# Binding the strand and helices of a RelE/ParE family toxin

A phenylalanine on a strand of the target lies at the centre of this site, with hydrophobic helix residues beside it and charged side chains around the rim. The target is a type II toxin-antitoxin system RelE/ParE family toxin from a Gemmatimonadales bacterium, and the binder is a 63-residue minibinder. All structures and binding effects described here are computed predictions, not measurements.

Target sequence: MARRGTGAANGYAGPPVRALGRGPQPPTERWLAVTVRFRREAVTDVALARDWYDAQSAGLGDAFMDSLEGTVDLIAALPEAFPEIAEGLRRALLGRFPYALYYRLAGGGIDVIACLHTRQSPSRWHGRP

Starting binder: EIFFLPASLFFKMTRILEKNGLKLTLEEFKKEGKKENPEVDEKDLEEFYNIAFEILEKREKKR

Computed backbone of the complex, before any changes:
């Protein structure tokens, strides 16, 4: 519990701890074991998108990254909450930007395969392992 | 080999690159990355640096 004193969590900022007495086992313990990782292509996707938004307006790249990080936190907390769009592949829309994260559940973790504009063809991620 | 970067490391290092821009050296970047995640493969940090630095470099040339 105390190791979260800085406010920033490794992939998840945990819901409030129900520490007073004996309560039901909080789901956050299972979520803390889930690791989210970005593939090379997804790293490039995000870097290009961030750069584009920064070029449009100062601070917009930061806003994009904040939205992305919030979405990653939701994926880590609730890996199966977002729609499966193909076998094993799920899509999570960013809330304030026309981008989506594409991810797979793999080996006890989560692999982010792509971060693409919602108007981009789905085929842009099909060649990614 | 498939490159994987843990999300928390990715976000932290992206902000470090934002703050320092083209002045940040690869060795400084690797030092910060290992501090954030001691188990990270330095090869993955180098790859990330190269991706991000190339994008930043192109932007600065257009300005």
């Amino acid at each position: 519990m105390a190791r979260r004193g800085t406010g920033a969590a490794n992939g998840y900022a945990g819901p409030p701890v129900r520490a007073l007495g004996r309560g039901p086992q909080p789901p956050t313990e299972r979520w803390l074991a889930v690791t989210v990782r970005f593939r090379r292509e997804a790293v490039t996707d995000v870097a290009l998108a961030r750069d584009w938004y920064d070029a449009q307006s100062a601070g917009l790249g930061d806003a994009f990254m904040d939205s992305l990080e919030g979405t990653v936190d939701l994926i880590a907390a609730l890996p199966e909450a977002f729609p499966e769009i193909a076998e094993g592949l799920r899509r999570a829309l960013l809330g304030r930007f026309p981008y989506a994260l594409y991810y797979r559940l793999a080996g006890g973790g989560i692999d982010v395969i792509a971060c693409l504009h919602t108007r981009q063809s789905p085929s842009r991620w099909h060649g990614r392992p | 080999e498939i490159f994987f970067l843990p999300a928390s490391l990715f976000f932290k290092m992206t902000r470090i690159l934002e703050k320092n821009g083209l002045k940040l050296t690869l060795e400084e970047f690797k030092k910060e990355g290992k501090k954030e995640n001691p188990e990270v493969d330095e090869k993955d940090l180098e790859e990330f640096y190269n991706i991000a630095f190339e994008i930043l470099e192109k932007r600065e040339k257009k300005r």

The binder's opening loop and the start of helix 1 form backbone hydrogen bonds with that phenylalanine, target F38, and with target V36. Binder helices 1 and 3 cover the neighbouring helical surface. Each trial makes substitutions in the baseline, meaning the best binder so far.

## The hydrophobic centre and its rim

Trial 1 combines F11P and F48A. Binder F11, in helix 1, lies against target F38, M65, L68, E69 and V72, while F48, in helix 3, touches target V43. Predicted affinity decreases sharply, and the variant has no reliable binding pose. Lost aromatic packing and a proline that disrupts the helix could both contribute.

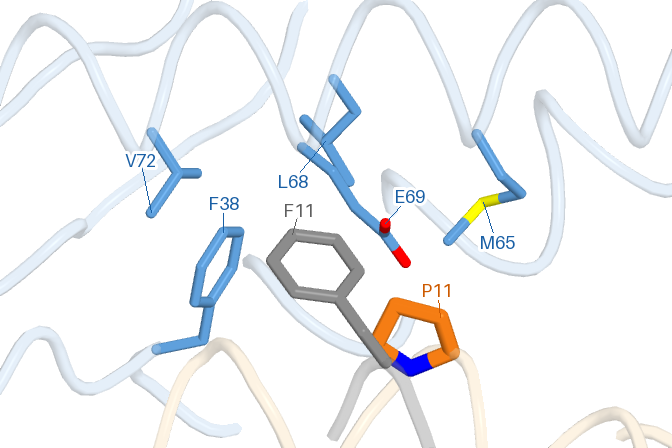
F11P is shown with the old side chain in gray, the new one in orange, and target F38, M65, L68, E69 and V72 in blue. In every panel, a dashed line is a polar contact in that particular model; the discussion ignores those that don't recur across predictions.

Trial 2 makes I2E in the opening loop, where isoleucine touches target R39, and E47D in helix 3, where glutamate forms a salt bridge with target R40. Predicted affinity is essentially unchanged, and the baseline stays. Binder E2 finds no steady partner, but D47 keeps the salt bridge, suggesting that a shorter acid can still reach.

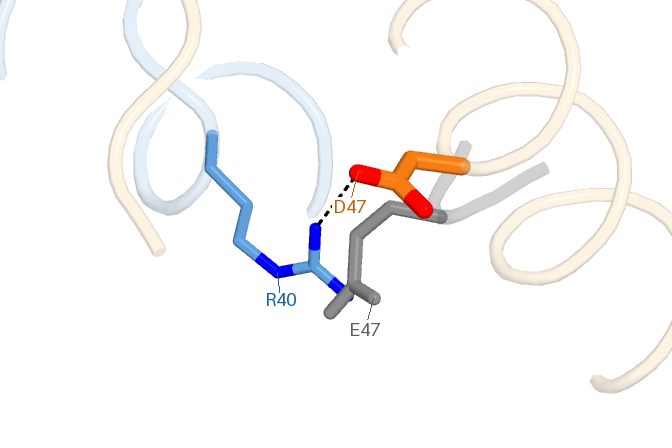
E47D is shown beside target R40.

Trial 3 pairs F4Q, at a loop residue resting on target R37 and R39, with F11K, at the ring covering the patch around target F38 and L68. There is a large decrease in predicted affinity, and the binder cannot be placed with confidence. Burying a charge in that hydrophobic patch is a plausible cause, though neither substitution is tested alone.

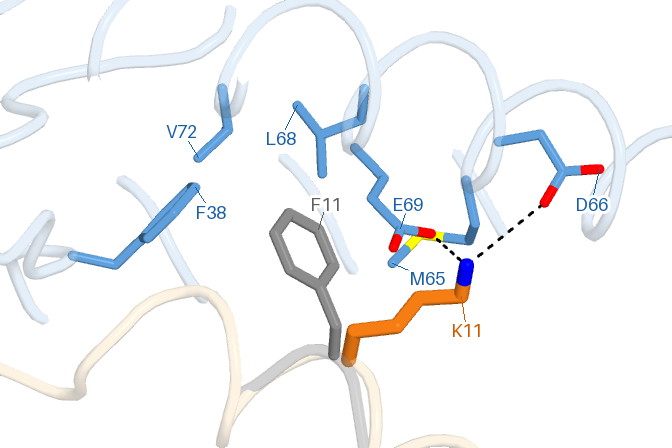
F11K is shown among target F38, M65, D66, L68, E69 and V72.

In trial 4, S8L changes a helix 1 residue with no steady target contact, and I55V shortens a helix 3 residue touching target A47, L48 and D51. Predicted affinity decreases. Binder L8 gains no contact, and V55 no longer reaches target L48. The cost could come from that lost packing or from an indirect effect of the leucine.

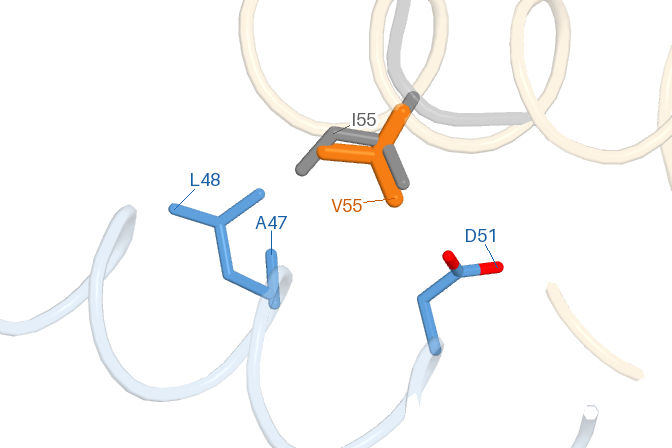
I55V is shown against target A47, L48 and D51.

Trial 5 tests F10Q alone, replacing a helix 1 ring that contacts target F38, V43 and V46. The result is a decrease in predicted affinity. Glutamine keeps only the contact with target F38, although binder L5 now touches target V43. A flexible, polar side chain probably fits this hydrophobic surface less well than the phenyl ring.

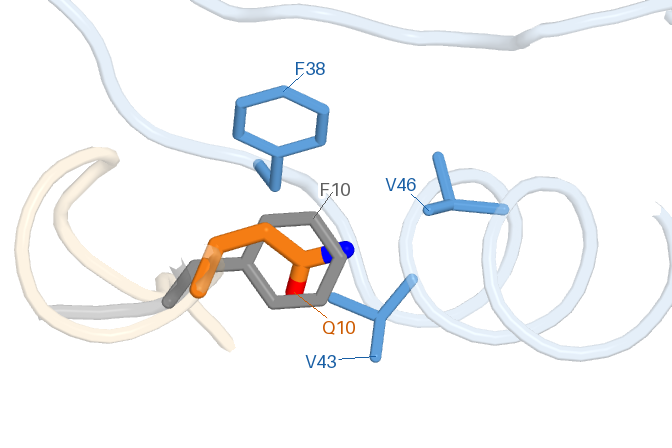
F10Q is shown with target F38, V43 and V46.

Trial 6 combines A7K and F11L. Binder A7 sits against target V36 and F38 and makes a backbone hydrogen bond to the former, while binder F11 spans the adjacent patch. Predicted affinity decreases greatly. K7 keeps the alanine's contacts, reaches target V72 and forms a salt bridge with target D73, but L11 retains only target E69. Binder F3 also trades packing on target R39 for a backbone hydrogen bond with target R40. The gains apparently cannot offset lost central packing, crowding at position 7, or both.

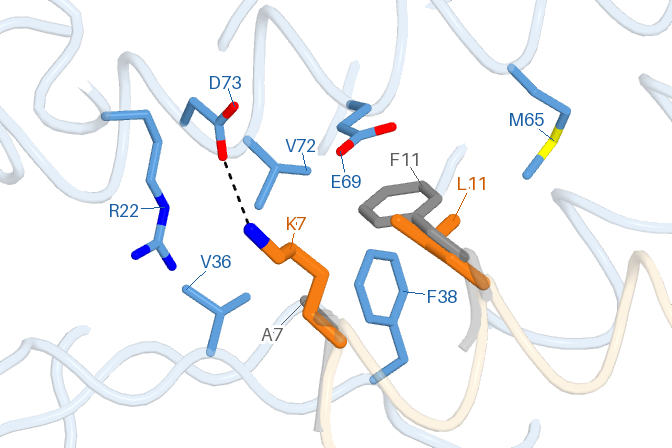
A7K and F11L are shown with target residues including V36, F38, E69, V72 and D73.

Trial 7 makes A7M, next to target V36 and F38, and E47R, at the acid paired with target R40. A steep decrease in predicted affinity follows, with no dependable pose. Methionine may crowd the strand and arginine may repel target R40, but the two effects cannot be separated.

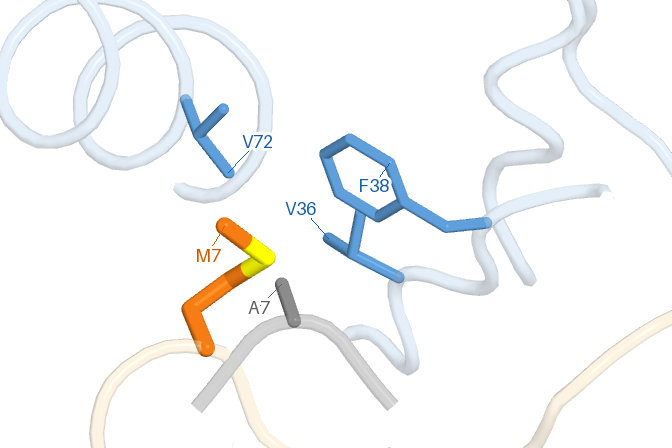
A7M is shown beside target V36, F38 and V72.

## The opening loop and the charged edges

Trial 8 brings together I2F, beside target R39, and R59K, at a helix 3 arginine that forms salt bridges with target D51 and D54. Predicted affinity decreases. Binder F2 only grazes target R39, while K59 keeps the bridge to target D54, loses D51 and lies near the positive target R50. Looser loop packing and poorer charge pairing are both possible reasons.

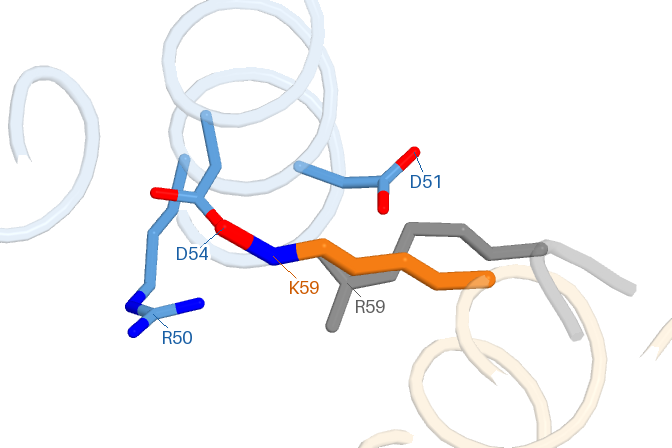
R59K is shown with target R50, D51 and D54.

Trial 9 shortens two side chains with F3V and E18D. Binder F3 lies across target R39, R40 and V43, and E18, in helix 1, packs and pairs with target R50 near target D54. Predicted affinity decreases substantially. V3 touches only target R40, while D18 keeps the salt bridge without the packing and sits near the negative target D62. Reduced coverage at either position may be responsible.

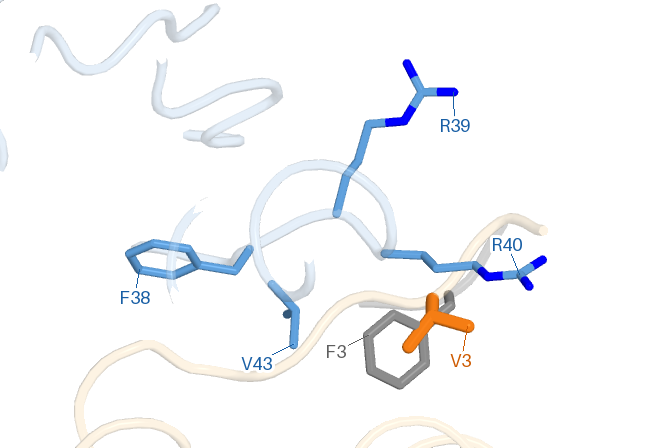
F3V is shown with target F38, R39, R40 and V43.

Trial 10 combines I2E and F4Q, replacing loop residues that both touch target R39, with F4 also touching target R37. Predicted affinity increases, and both substitutions enter the baseline. This time binder E2 forms a salt bridge with target R39, and Q4 rests on target R37 while hydrogen bonding to target D111. Binder F10 also gains contact with target M65, and binder E18 is no longer close to target D54. Polar residues plausibly suit this charged edge, though neither earns the credit alone. The result also points to F11K as the likelier problem in trial 3.

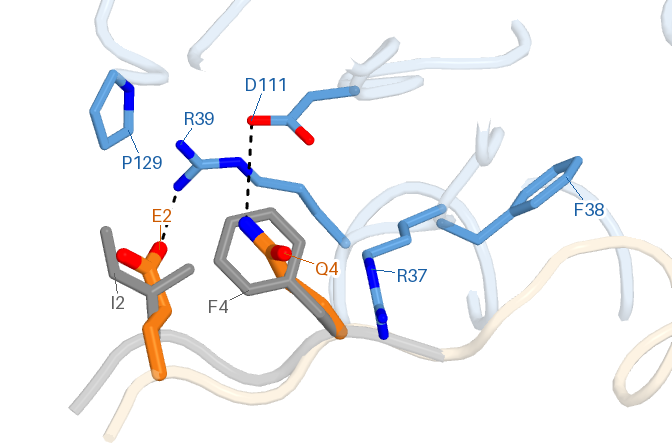
F4Q and I2E are shown with target R37, F38, R39, D111 and P129.

## Helix 1 and the strand pairing

Trial 11 changes both central rings with F10W and F11H. Binder F10 now touches target F38, V43, V46 and M65, and F11 covers the patch running from target F38 to V72. Predicted affinity decreases sharply, and no convincing complex emerges. Tryptophan may be too bulky, and histidine too polar for its surroundings.

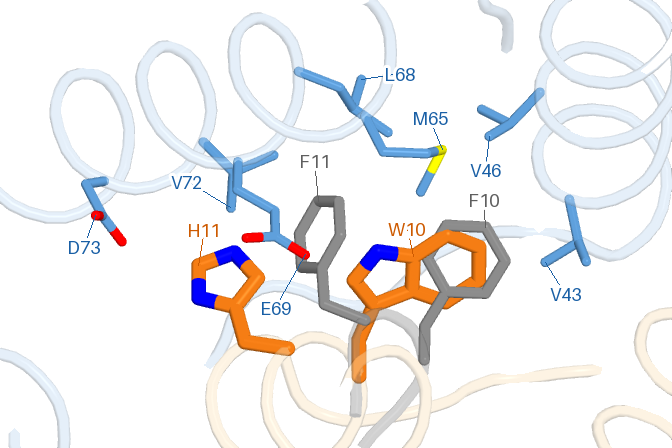
F10W and F11H are shown with target residues including V43, V46, M65, L68 and V72.

Trial 12 isolates F10W, at the ring lying against target F38, V43, V46 and M65. The decrease in predicted affinity is again large, with no reliable pose, so this substitution is damaging without F11H. Taken with F10Q, it suggests a space that favors a hydrophobic ring but lacks room for an indole.

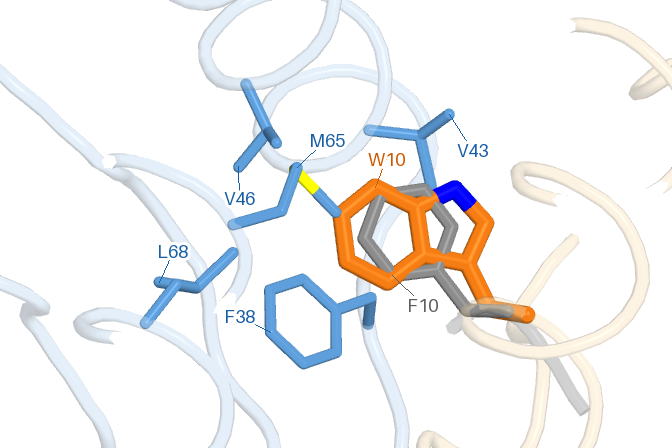
F10W is shown among target F38, V43, V46, M65 and L68.

Trial 13 makes L5I, at the loop residue whose backbone hydrogen bonds to target F38. Predicted affinity increases, and I5 is carried forward. The same hydrogen bond remains, so the contacts do not explain the gain. One possibility is that beta-branched isoleucine favors the extended backbone needed for strand pairing.

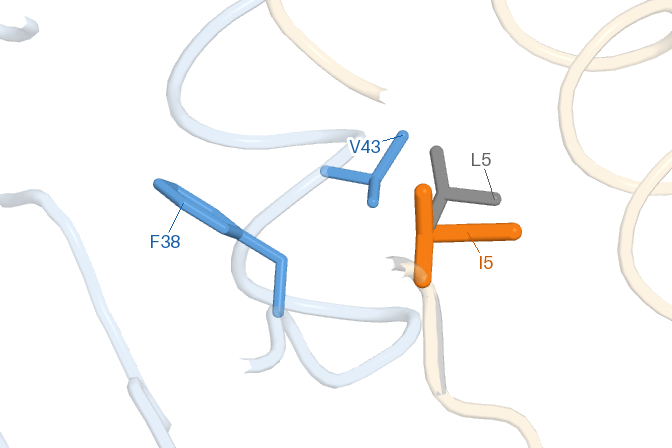
L5I is shown beside target F38 and V43.

Trial 14 pairs I5H, at that backbone link to target F38, with R15K, at a helix 1 arginine bridging to target D66 and E69. Predicted affinity decreases greatly, leaving the pose uncertain. Histidine may support the strand pairing less well, but a contribution from lysine cannot be excluded.

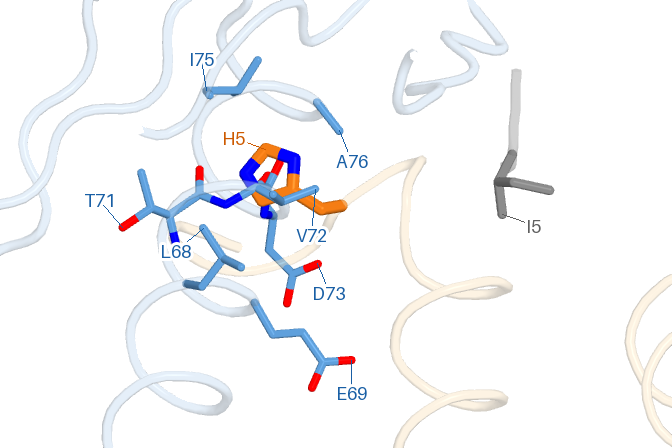
I5H is shown with the variant laid onto the earlier design's pose, alongside target residues including L68, E69, V72 and D73.

Trial 15 tests A7L alone, where alanine sits close against target V36 and F38. It brings a large decrease in predicted affinity, and the binder has no trustworthy placement. All three variants with a larger residue here fare badly, which suggests that a small side chain lets the binder settle against the strand.

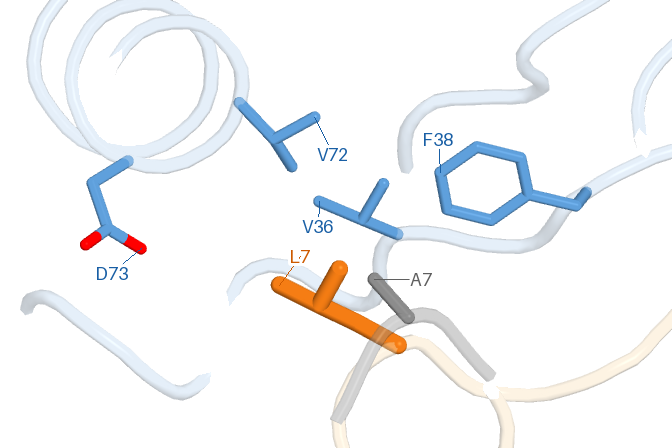
A7L is shown with target V36, F38, V72 and D73.

In trial 16, R15Y replaces the arginine paired with target D66 and E69. Predicted affinity holds about level, and the baseline keeps arginine. Tyrosine makes no steady target contact, so the two salt bridges appear to add little, perhaps because water competes for these charges.

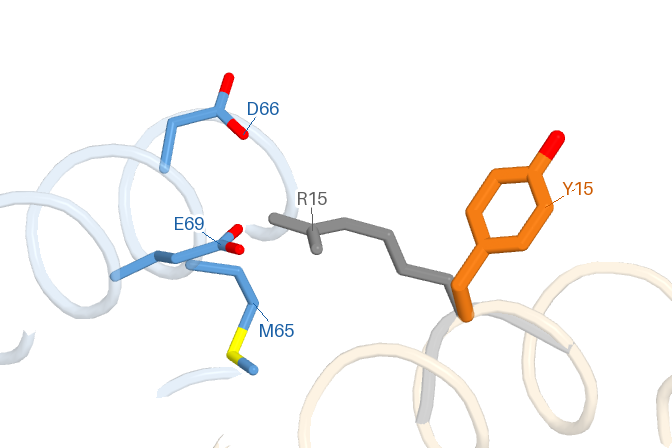
R15Y is shown near target M65, D66 and E69.

## The binder's N-terminus and helix 3

Trial 17 makes E1H, at a terminal residue with no steady target contact, and E2M, at the acid paired with target R39. Predicted affinity increases, and the pair joins the baseline. Binder H1 remains free of steady contacts, M2 lies against target R39, and Q4 moves its hydrogen bond from target D111 to R37. Packing along the arginine may replace the salt bridge adequately, but either substitution could supply the gain.

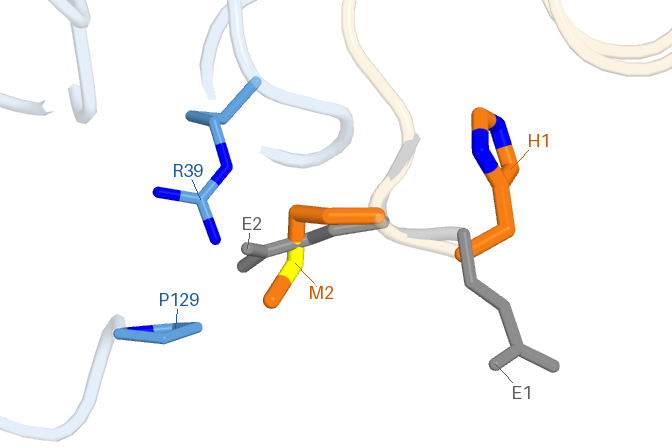
E2M and E1H are shown with target R39 and P129.

Trial 18 combines F3M, at the ring on target R39, R40 and V43, with I55V, at the residue on target A47, L48 and D51. Predicted affinity shows little change, and neither is kept. Binder M3 loses target R39, and V55 loses target L48. New packing of binder M2 on target P129 and binder I51 on target R40 may compensate, while binder Q4 switches its hydrogen bond back to target D111. Valine at position 55 is therefore not always costly.

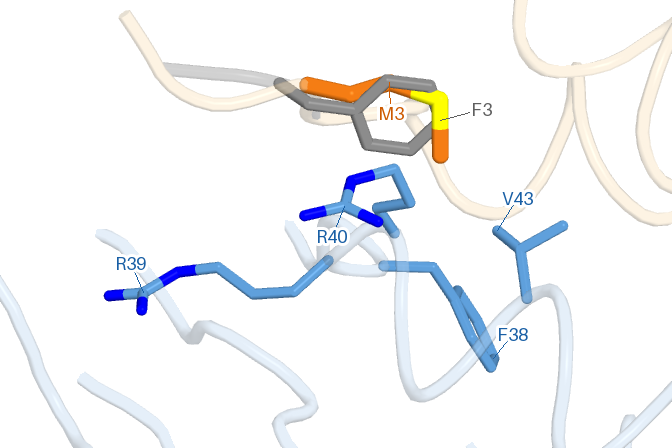
F3M is shown with target F38, R39, R40 and V43.

Trial 19 makes I51W, at a helix 3 residue touching target V43 and T44. Predicted affinity decreases steeply. Tryptophan keeps both contacts and adds target A47, but binder I55 loses target L48 and D51, and binder Q4 again shifts its hydrogen bond to target D111. The large ring probably props part of helix 3 away from the target.

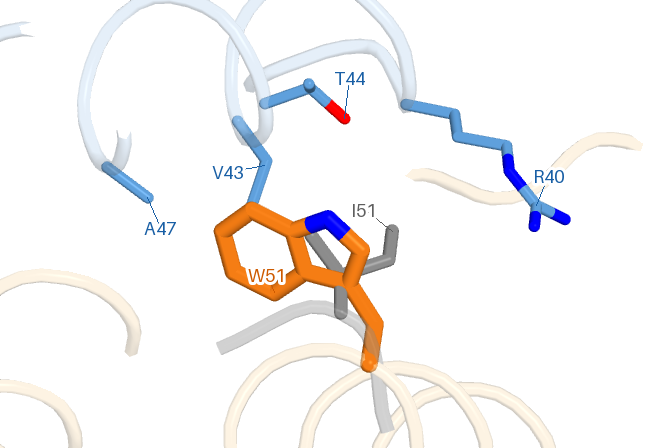
I51W is shown with target R40, V43, T44 and A47.

## The whole interface

The best design is the baseline set in trial 17. It carries E1H, I2M, F4Q and L5I relative to the start, all in the opening loop. Its predicted affinity is much higher than the starting binder's, and its interface is modelled with confidence.

Final binder: HMFQIPASLFFKMTRILEKNGLKLTLEEFKKEGKKENPEVDEKDLEEFYNIAFEILEKREKKR

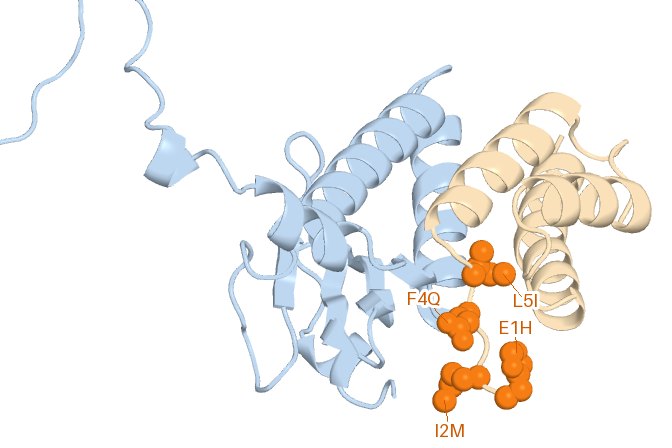
The final complex is shown with the target in pale blue, the binder in pale orange, and the side chains that differ from the start as orange spheres.

The predictions favor a binder that pairs its backbone with target F38 and V36 through positions 5 and 7, with isoleucine at 5 and a small alanine at 7. Phenylalanines at binder positions 10 and 11 appear to carry the hydrophobic centre, although position 11 is only ever changed alongside another. Helix 3 fits well with isoleucines at 51 and 55, an acid at 47 facing target R40, and arginine at 59 facing target D51 and D54, though most of that evidence also comes from paired substitutions.

The opening loop allows more variety. There the predictions favor histidine, methionine and glutamine together at positions 1, 2 and 4, with a sizeable hydrophobic residue at 3. Position 15, in helix 1, can do without its salt bridges. The predictions argue against extra bulk at 7, tryptophan at 10 or 51, and polar residues or proline in place of the central rings.